# Reading the interface between a minibinder and ribosomal protein S8

Target, 30S ribosomal protein S8 from a Candidatus Aenigmatarchaeota archaeon: MSRDTLGEGLTKIRNAENAGHKKCVVKGSKLLKAVLEVMQRYGYVGDLKVIESVPKLIEVELLGKINYCKAIKPRFSVGKNEFVKYEKRFLPGSDIGILIVSTSKGIMSHHEAKKLGIGGKLLAYVY

Starting minibinder, 63 residues: SALEAQLAPKDRPMYDQLMRQFRRDPRGTIREYRSLVREARREGDREMYRLYSIFLRIAEARQ

Computed backbone of the complex, before any changes:
Amino acid sequence: MSRDTLGEGLTKIRNAENAGHKKCVVKGSKLLKAVLEVMQRYGYVGDLKVIESVPKLIEVELLGKINYCKAIKPRFSVGKNEFVKYEKRFLPGSDIGILIVSTSKGIMSHHEAKKLGIGGKLLAYVY
Amino acid sequence: SALEAQLAPKDRPMYDQLMRQFRRDPRGTIREYRSLVREARREGDREMYRLYSIFLRIAEARQ
């Protein structure tokens, strides 16, 4: 693994949130942007601004709403009926925080994947 | 085993996937978990460092 843009990006965001910063700039990738969009839908981050540069960057608005976030390694497979096991491992409660999952229908929260009746691969968690 | 006894029930799903991955690719799994142990140590993630280390030692013992 020569580069881990998802893991590095989430670590930088967590550190910036803990430091009280209002913005954080991370290296962009399609995967990281999709994960951030899920986080945005759930109110963990604000506006996302793609900066078309070399390398591509994403400016992330920080809202002070993240207690913790981290990429899940390895990206464990999770069946449609197995989410609760990973909720208990990574989240402080079943209704607190989200698992972010790569599925055949896109990158989404474990709540959305459960509603669709599909599993996938675990990417990250935030709460 | 003594190593497996150190796993909490909440870690079982991850352990089961480790063993499935290991059976398919023993050398690759060990290499990956050595990298994960180093990363967890570097980041100061005590919980994941301990867990990955237990997983790695179990995999190495079975190789």

The site on the target mixes basic side chains, including Lys70, Lys73 and Arg89, with the rings of Pro74, Phe76, Tyr86 and Phe90. The binder faces it with helices 2, 3 and 4. All structures here are predictions, and the binding outcomes are computed from their interfaces, not measured. Each variant is made from the best design so far and compared with it.

## Around the target's Arg89 and Phe76

Binder Glu47, in helix 4, forms a salt bridge with the target's Arg89. What happens when E47D shortens it?

Computed binding goes up, and this becomes the best design so far. Asp47 makes the same bridge. A shorter, less flexible acid may hold the arginine at a lower cost in mobility, though the contacts alone do not explain the gain.

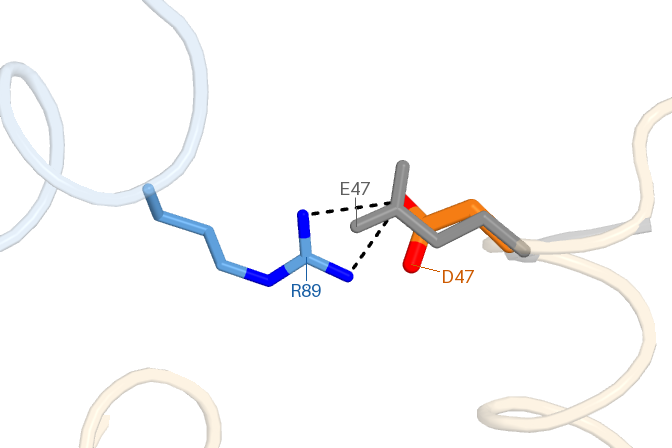
E47D beside target Arg89, with the old side chain gray, the new one orange and the target's residues blue. Here and below, any dashes link polar atoms that lie close in one sampled model; the description keeps to bonds found in a majority of the models.

Binder Ser35, in helix 3, has no lasting contact with the target. What does S35G do?

Computed binding stays about the same, and the mutation is set aside. Gly35 makes no steady contact either, so the serine's hydroxyl seems to matter little to the interface.

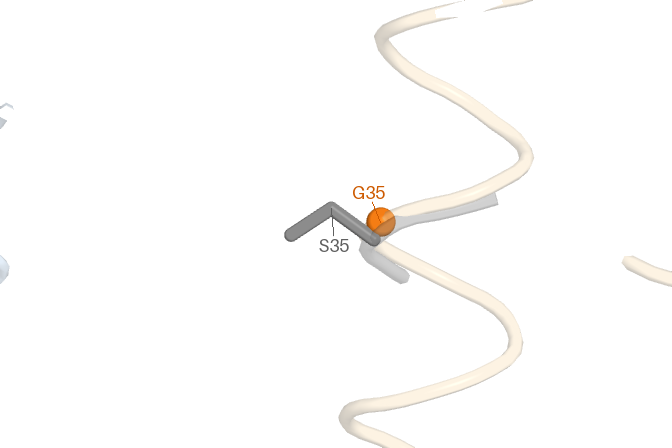
S35G, with no target residue near enough to show.

Binder Gln17, in helix 2, lies against the target's Phe76 and Ser77 and hydrogen-bonds to Tyr86 and the Ser77 backbone. Binder Tyr52, in helix 4, hydrogen-bonds to the backbone of target Lys73. How do Q17I and Y52I fare together?

They are expected to reduce affinity greatly, and the binder can no longer be placed with confidence. Isoleucine's side chain cannot form hydrogen bonds, so both positions probably lose polar links that help orient the binder. Their shares of the loss cannot be separated.

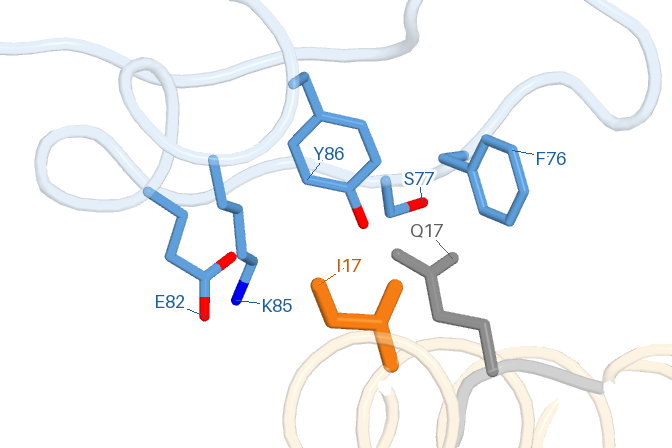
Q17I with target Phe76, Ser77, Glu82, Lys85 and Tyr86.

## The target's Lys73–Pro74 loop and its surroundings

Binder Leu36, in helix 3, rests on the target's Lys73, while binder Leu51, in helix 4, only grazes target Arg89. What follows from L36Y with L51V?

Computed binding goes up, and both mutations are carried forward. Tyr36 covers the target's Pro74 as well as Lys73, while Val51 still just grazes Arg89. Binder Glu39 settles against target Lys73, and binder Glu43 gains a hydrogen bond to target Thr11 and a salt bridge to Arg14. An aromatic face suits a proline ring and a lysine's hydrocarbon stem, making tyrosine a plausible contributor, but neither mutation is tested alone.

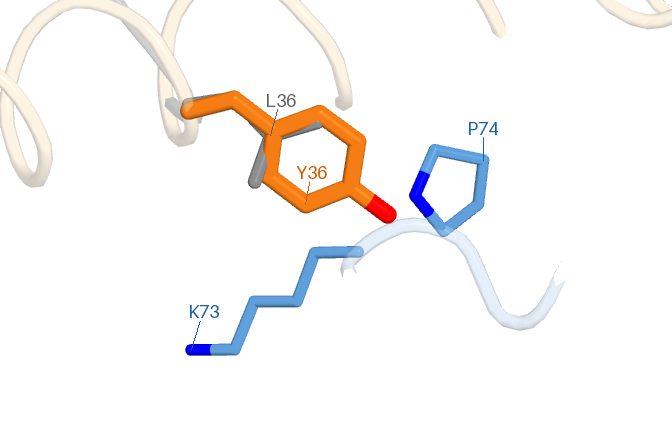
L36Y with target Lys73 and Pro74.

Binder Glu32 brushes the target's Pro74, and binder Glu39 bridges to target Lys73 while sitting near the like-charged Asp4. Binder Asp45, in a loop, and Asp47 bridge to the target's Lys70 and Arg89 respectively. What is the effect of E32M, E39A, D45E and D47N?

Computed binding goes down sharply, with no reliable placement of the binder. The variant removes three negative charges and lengthens another acid. This probably spoils the match to a basic surface, although no single mutation can be blamed.

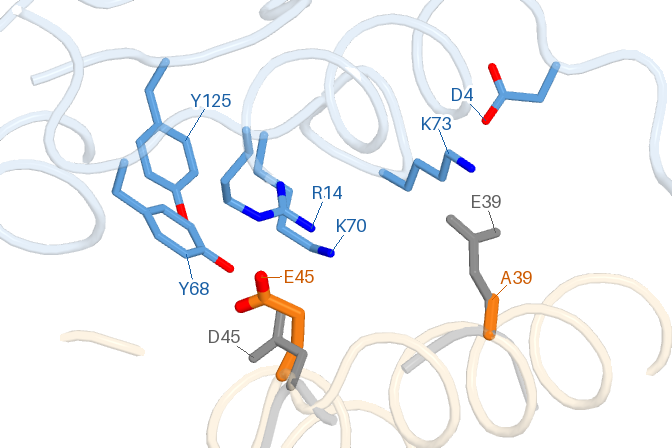
E39A and D45E with target residues including Asp4, Arg14, Lys70 and Lys73.

Binder Gln21, in helix 2, makes only glancing contact with the target's Pro74, and binder Ser35 has no steady partner. How does Q21M with S35G compare?

The pair is expected to reduce affinity, even though Met21 now sits against Pro74 and Gly35 stays clear of the target. Since S35G alone was neutral in an earlier design, methionine is the likelier cause. The contacts do not reveal why, but added nonpolar contact is evidently no guarantee of a predicted gain.

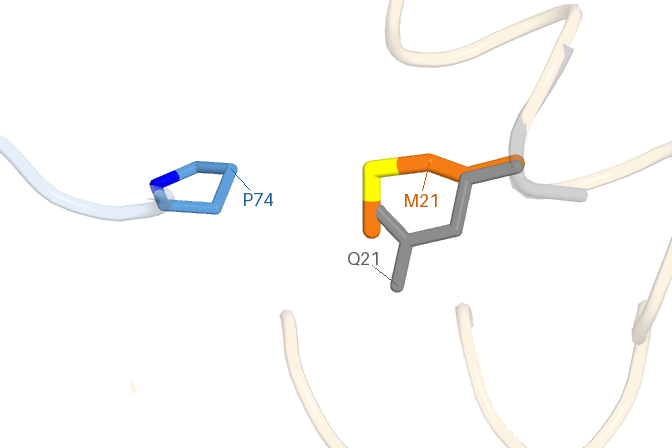
Q21M beside target Pro74.

## The binder's helix 2 and its partners in helices 3 and 4

Binder Pro13, early in helix 2, nestles against the target's Lys85 and Tyr86. What does P13I change?

Computed binding goes down. Ile13 touches the same residues, but farther away binder Glu39 loses its close fit against target Lys73. Proline may fix the start of the helix in a shape that seats the rest of the binder well.

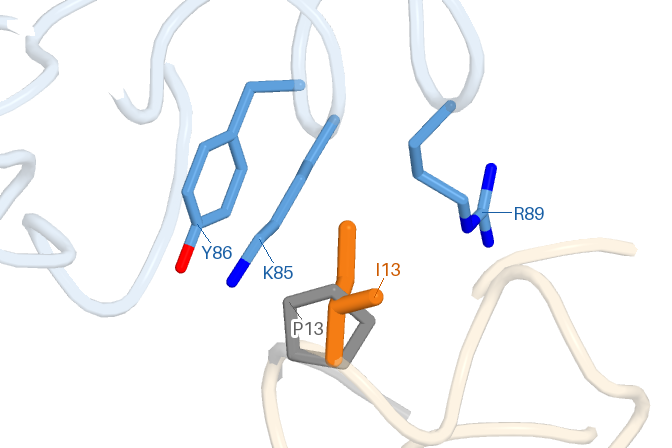
P13I with target Lys85, Tyr86 and Arg89.

Binder Asp11 bridges to the target's Arg89, and binder Gln17 meets target Phe76, Ser77 and Tyr86. The binder's Tyr33 and Tyr52 lean on target Pro74 and Lys73 respectively, with Tyr52 also bonding to the backbone. Where do D11N, Q17H, Y33L and Y52P lead?

Computed binding goes down steeply, and the binder docks differently. Asn11 hydrogen-bonds to the target's Asn67, while His17 bonds to the backbone of target Ser94 and lies against Asp95 and Ile96. Binder Pro52 rests on the target's Pro92, which binder Leu33 grazes. Losing several original contacts at once probably dislodges the binder, and a proline within helix 4 may distort it too.

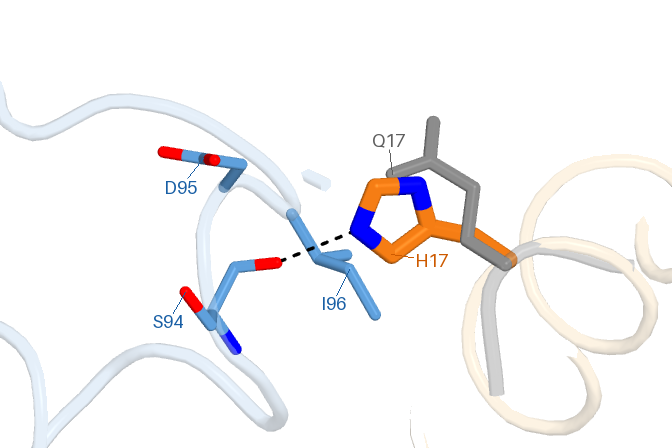
Q17H with target Ser94, Asp95 and Ile96.

Binder Met14, in helix 2, fits against the target's Phe76, Arg89 and Phe90. Binder Tyr36, Glu39 and Tyr52 all meet target Lys73, with Tyr36 also covering Pro74. How do M14E, Y36S, E39D and Y52F fare?

They are expected to reduce affinity severely, and the prediction settles on no dependable arrangement. Glu14 would put a charge against two phenylalanines, Ser36 lacks a ring, Asp39 has less reach, and Phe52 lacks a hydroxyl for hydrogen bonding. Any of these could contribute.

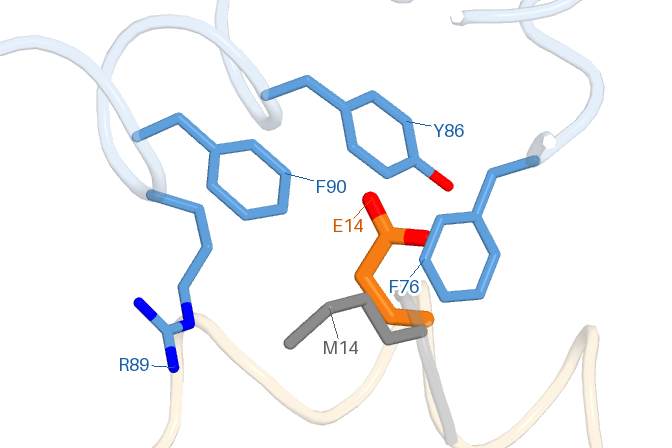
M14E with target Phe76, Tyr86, Arg89 and Phe90.

## The binder's outlying positions and the rim of the site

Binder Arg27, in helix 3, and Phe55, in helix 4, have no regular contact with the target. What comes of R27A with F55I?

Computed binding goes down. Neither replacement engages the target, so the contacts offer no explanation. One possibility is that the smaller side chains alter how the binder's own helices fit together.

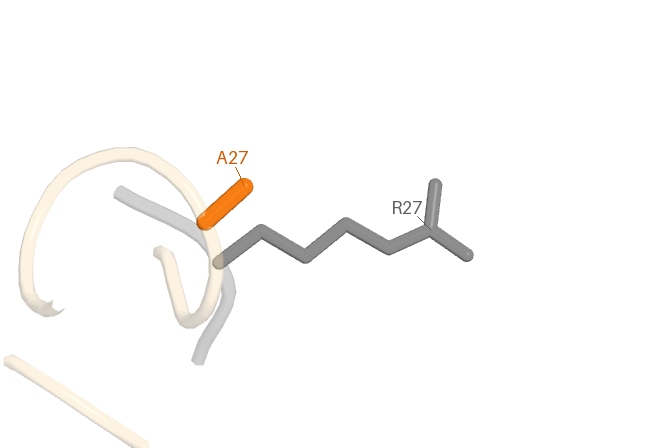
R27A, with no target residue within drawing range.

The binder's Asp16 and Leu18, in helix 2, and Ser35 and Arg38, in helix 3, also lack steady target partners. What about D16E, L18M, S35G and R38A?

This set is expected to enhance affinity, and all four mutations join the best design so far. None of the new residues makes a lasting target contact, so the effect appears indirect. Removing Arg38 makes the binder less positive, which might suit a basic site. However, the previous variant also removed an arginine and lost ground, so charge alone is an incomplete explanation.

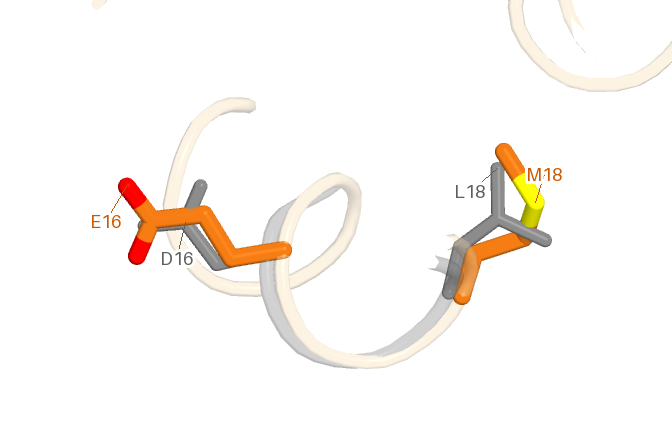
D16E and L18M, with no target residue close enough to appear.

Binder Lys10, in helix 2, lies against the target's Arg89 despite their like charges, and binder Tyr36 spans target Lys73 and Pro74. What results from K10Q with Y36W?

Computed binding goes down. Gln10 and Trp36 keep the same partners, but binder Arg50 now brings its positive charge near target Arg89. The binder's Pro13, Tyr33 and Glu39 lose their close fits with the target's Tyr86, Pro74 and Lys73 respectively. Tryptophan's bulk may nudge the binder out of position, though K10Q could also be responsible.

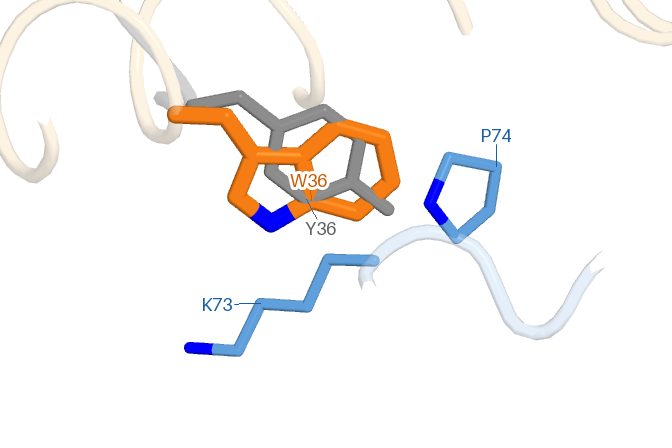
Y36W with target Lys73 and Pro74.

## The target's basic patches and aromatic cluster

Binder Glu43, in helix 3, hydrogen-bonds to the target's Thr11 and bridges to Arg14 and Lys70, while binder Val51 skims target Arg89. How does E43D with V51D turn out?

Computed binding goes down a long way. Asp43 only brushes Lys70, apparently too short to maintain the network. Asp51 does bridge to Arg89, but binder Asp47 loses its own bridge, and binder Lys10 no longer holds its charge near that arginine. The new acid seems to compete for a partner already engaged.

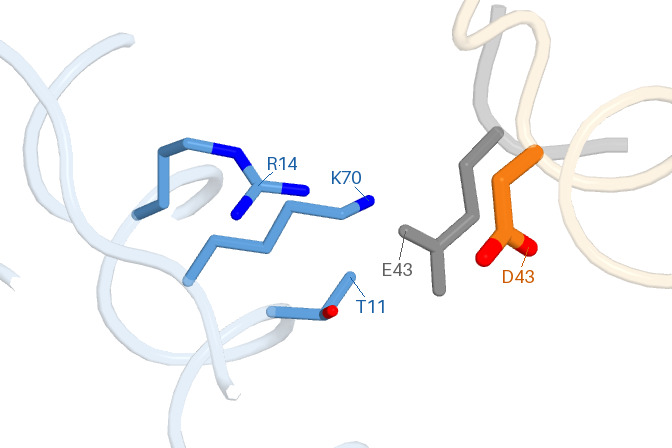
E43D with target Thr11, Arg14 and Lys70.

Starting again from binder Glu43 and its links to target Thr11, Arg14 and Lys70, what does E43Y do alone?

It is expected to reduce affinity greatly. The binder shifts, and Tyr43 lands against the target's Lys30, Leu31, Ala34 and Ile107. A neutral ring cannot replace the salt bridges, and this single mutation suggests that Glu43 helps hold the whole binder in place.

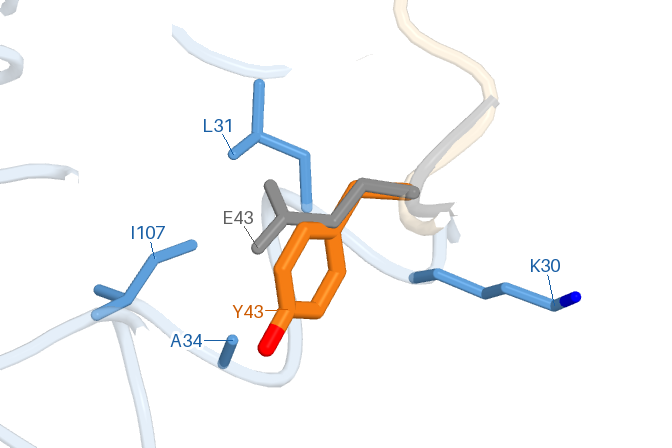
E43Y with target Lys30, Leu31, Ala34 and Ile107.

Binder Asp11 pairs with the target's Arg89, and binder Gln17 meets target Phe76, Ser77 and Tyr86. Binder Glu32 grazes target Pro74, and binder Glu43 links to target Thr11, Arg14 and Lys70. What happens with D11E, Q17K, E32S and E43D?

Computed binding goes down heavily, leaving the binder's position uncertain. Lys17 cannot reproduce an amide's mix of hydrogen-bond donor and acceptor, and Asp43 again shortens the acid. Both are plausible causes, but the other two mutations may contribute.

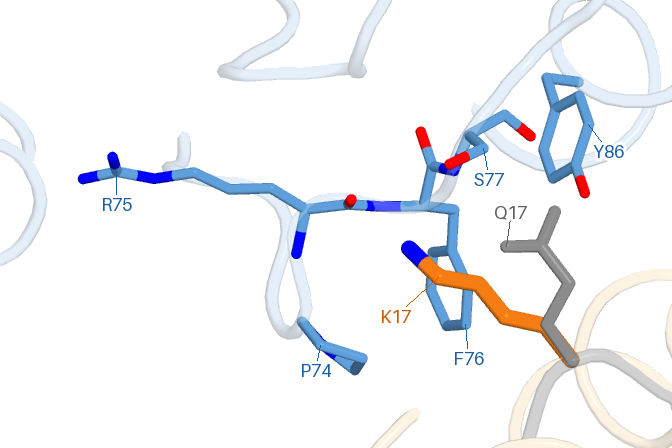
Q17K with target Pro74, Arg75, Phe76, Ser77 and Tyr86.

Binder Met14 contacts the target's Phe76, Arg89 and Phe90, and binder Val51 skims that same arginine. Binder Tyr36 covers target Lys73 and Pro74, while binder Tyr52 bonds to the Lys73 backbone. How do M14L, Y36Q, V51E and Y52D compare?

A large drop in affinity is expected, and no trustworthy binding arrangement emerges. Two aromatic rings disappear, branched leucine may fit less well than flexible methionine, and Glu51 might compete with binder Asp47. These remain guesses about a combined effect.

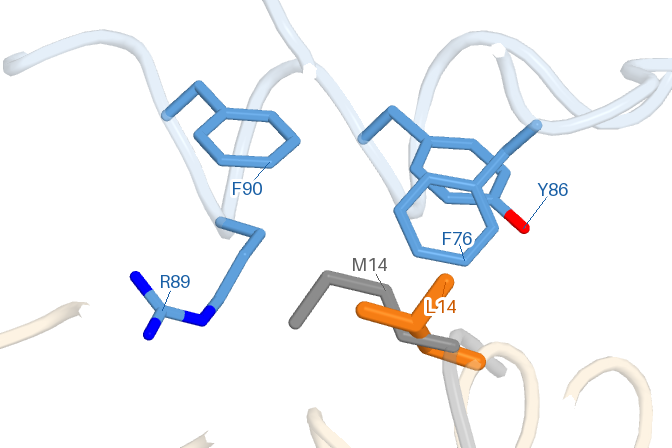
M14L with target Phe76, Tyr86, Arg89 and Phe90.

## The whole interface

The best design overall carries D16E, L18M, S35G, L36Y, R38A, E47D and L51V. Its computed binding is far better than the starting design's, and its interface is predicted with confidence.

Final sequence: SALEAQLAPKDRPMYEQMMRQFRRDPRGTIREYRGYVAEARREGDRDMYRVYSIFLRIAEARQ

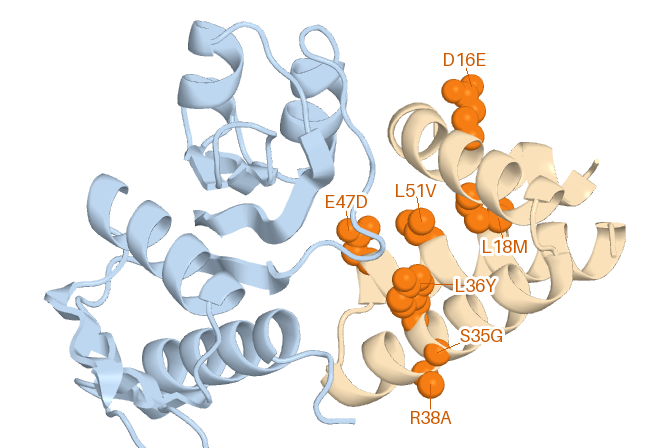
The final complex, with the target pale blue, the binder pale orange and the side chains that differ from the start as orange spheres.

The predictions favor a binder that meets this target's basic residues with acids of suitable length. Binder position 43 does best with glutamate, which reaches the target's Thr11, Arg14 and Lys70. Position 47 favors aspartate over glutamate against target Arg89. The binder's Asp11, Glu39 and Asp45 add bridges to the target's Arg89, Lys73 and Lys70 respectively.

Among these charges, the favored design places binder Pro13 against target Lys85 and Tyr86, flexible Met14 against target Phe76 and Phe90, and the Gln17 amide by target Ser77 and Tyr86. Tyrosines at binder positions 33, 36 and 52 engage the target's Lys73–Pro74 loop. Only positions 13, 43 and 47 among these are tested singly, so the other preferences are less certain.

The predictions argue against shortening or neutralizing binder Glu43, replacing Pro13 with isoleucine, adding an acid at position 51, or stripping several hydrogen bonds or salt bridges at once. They also give no support to extra bulk at position 36 or methionine at 21, and they caution against assuming that residues away from the target can be changed freely.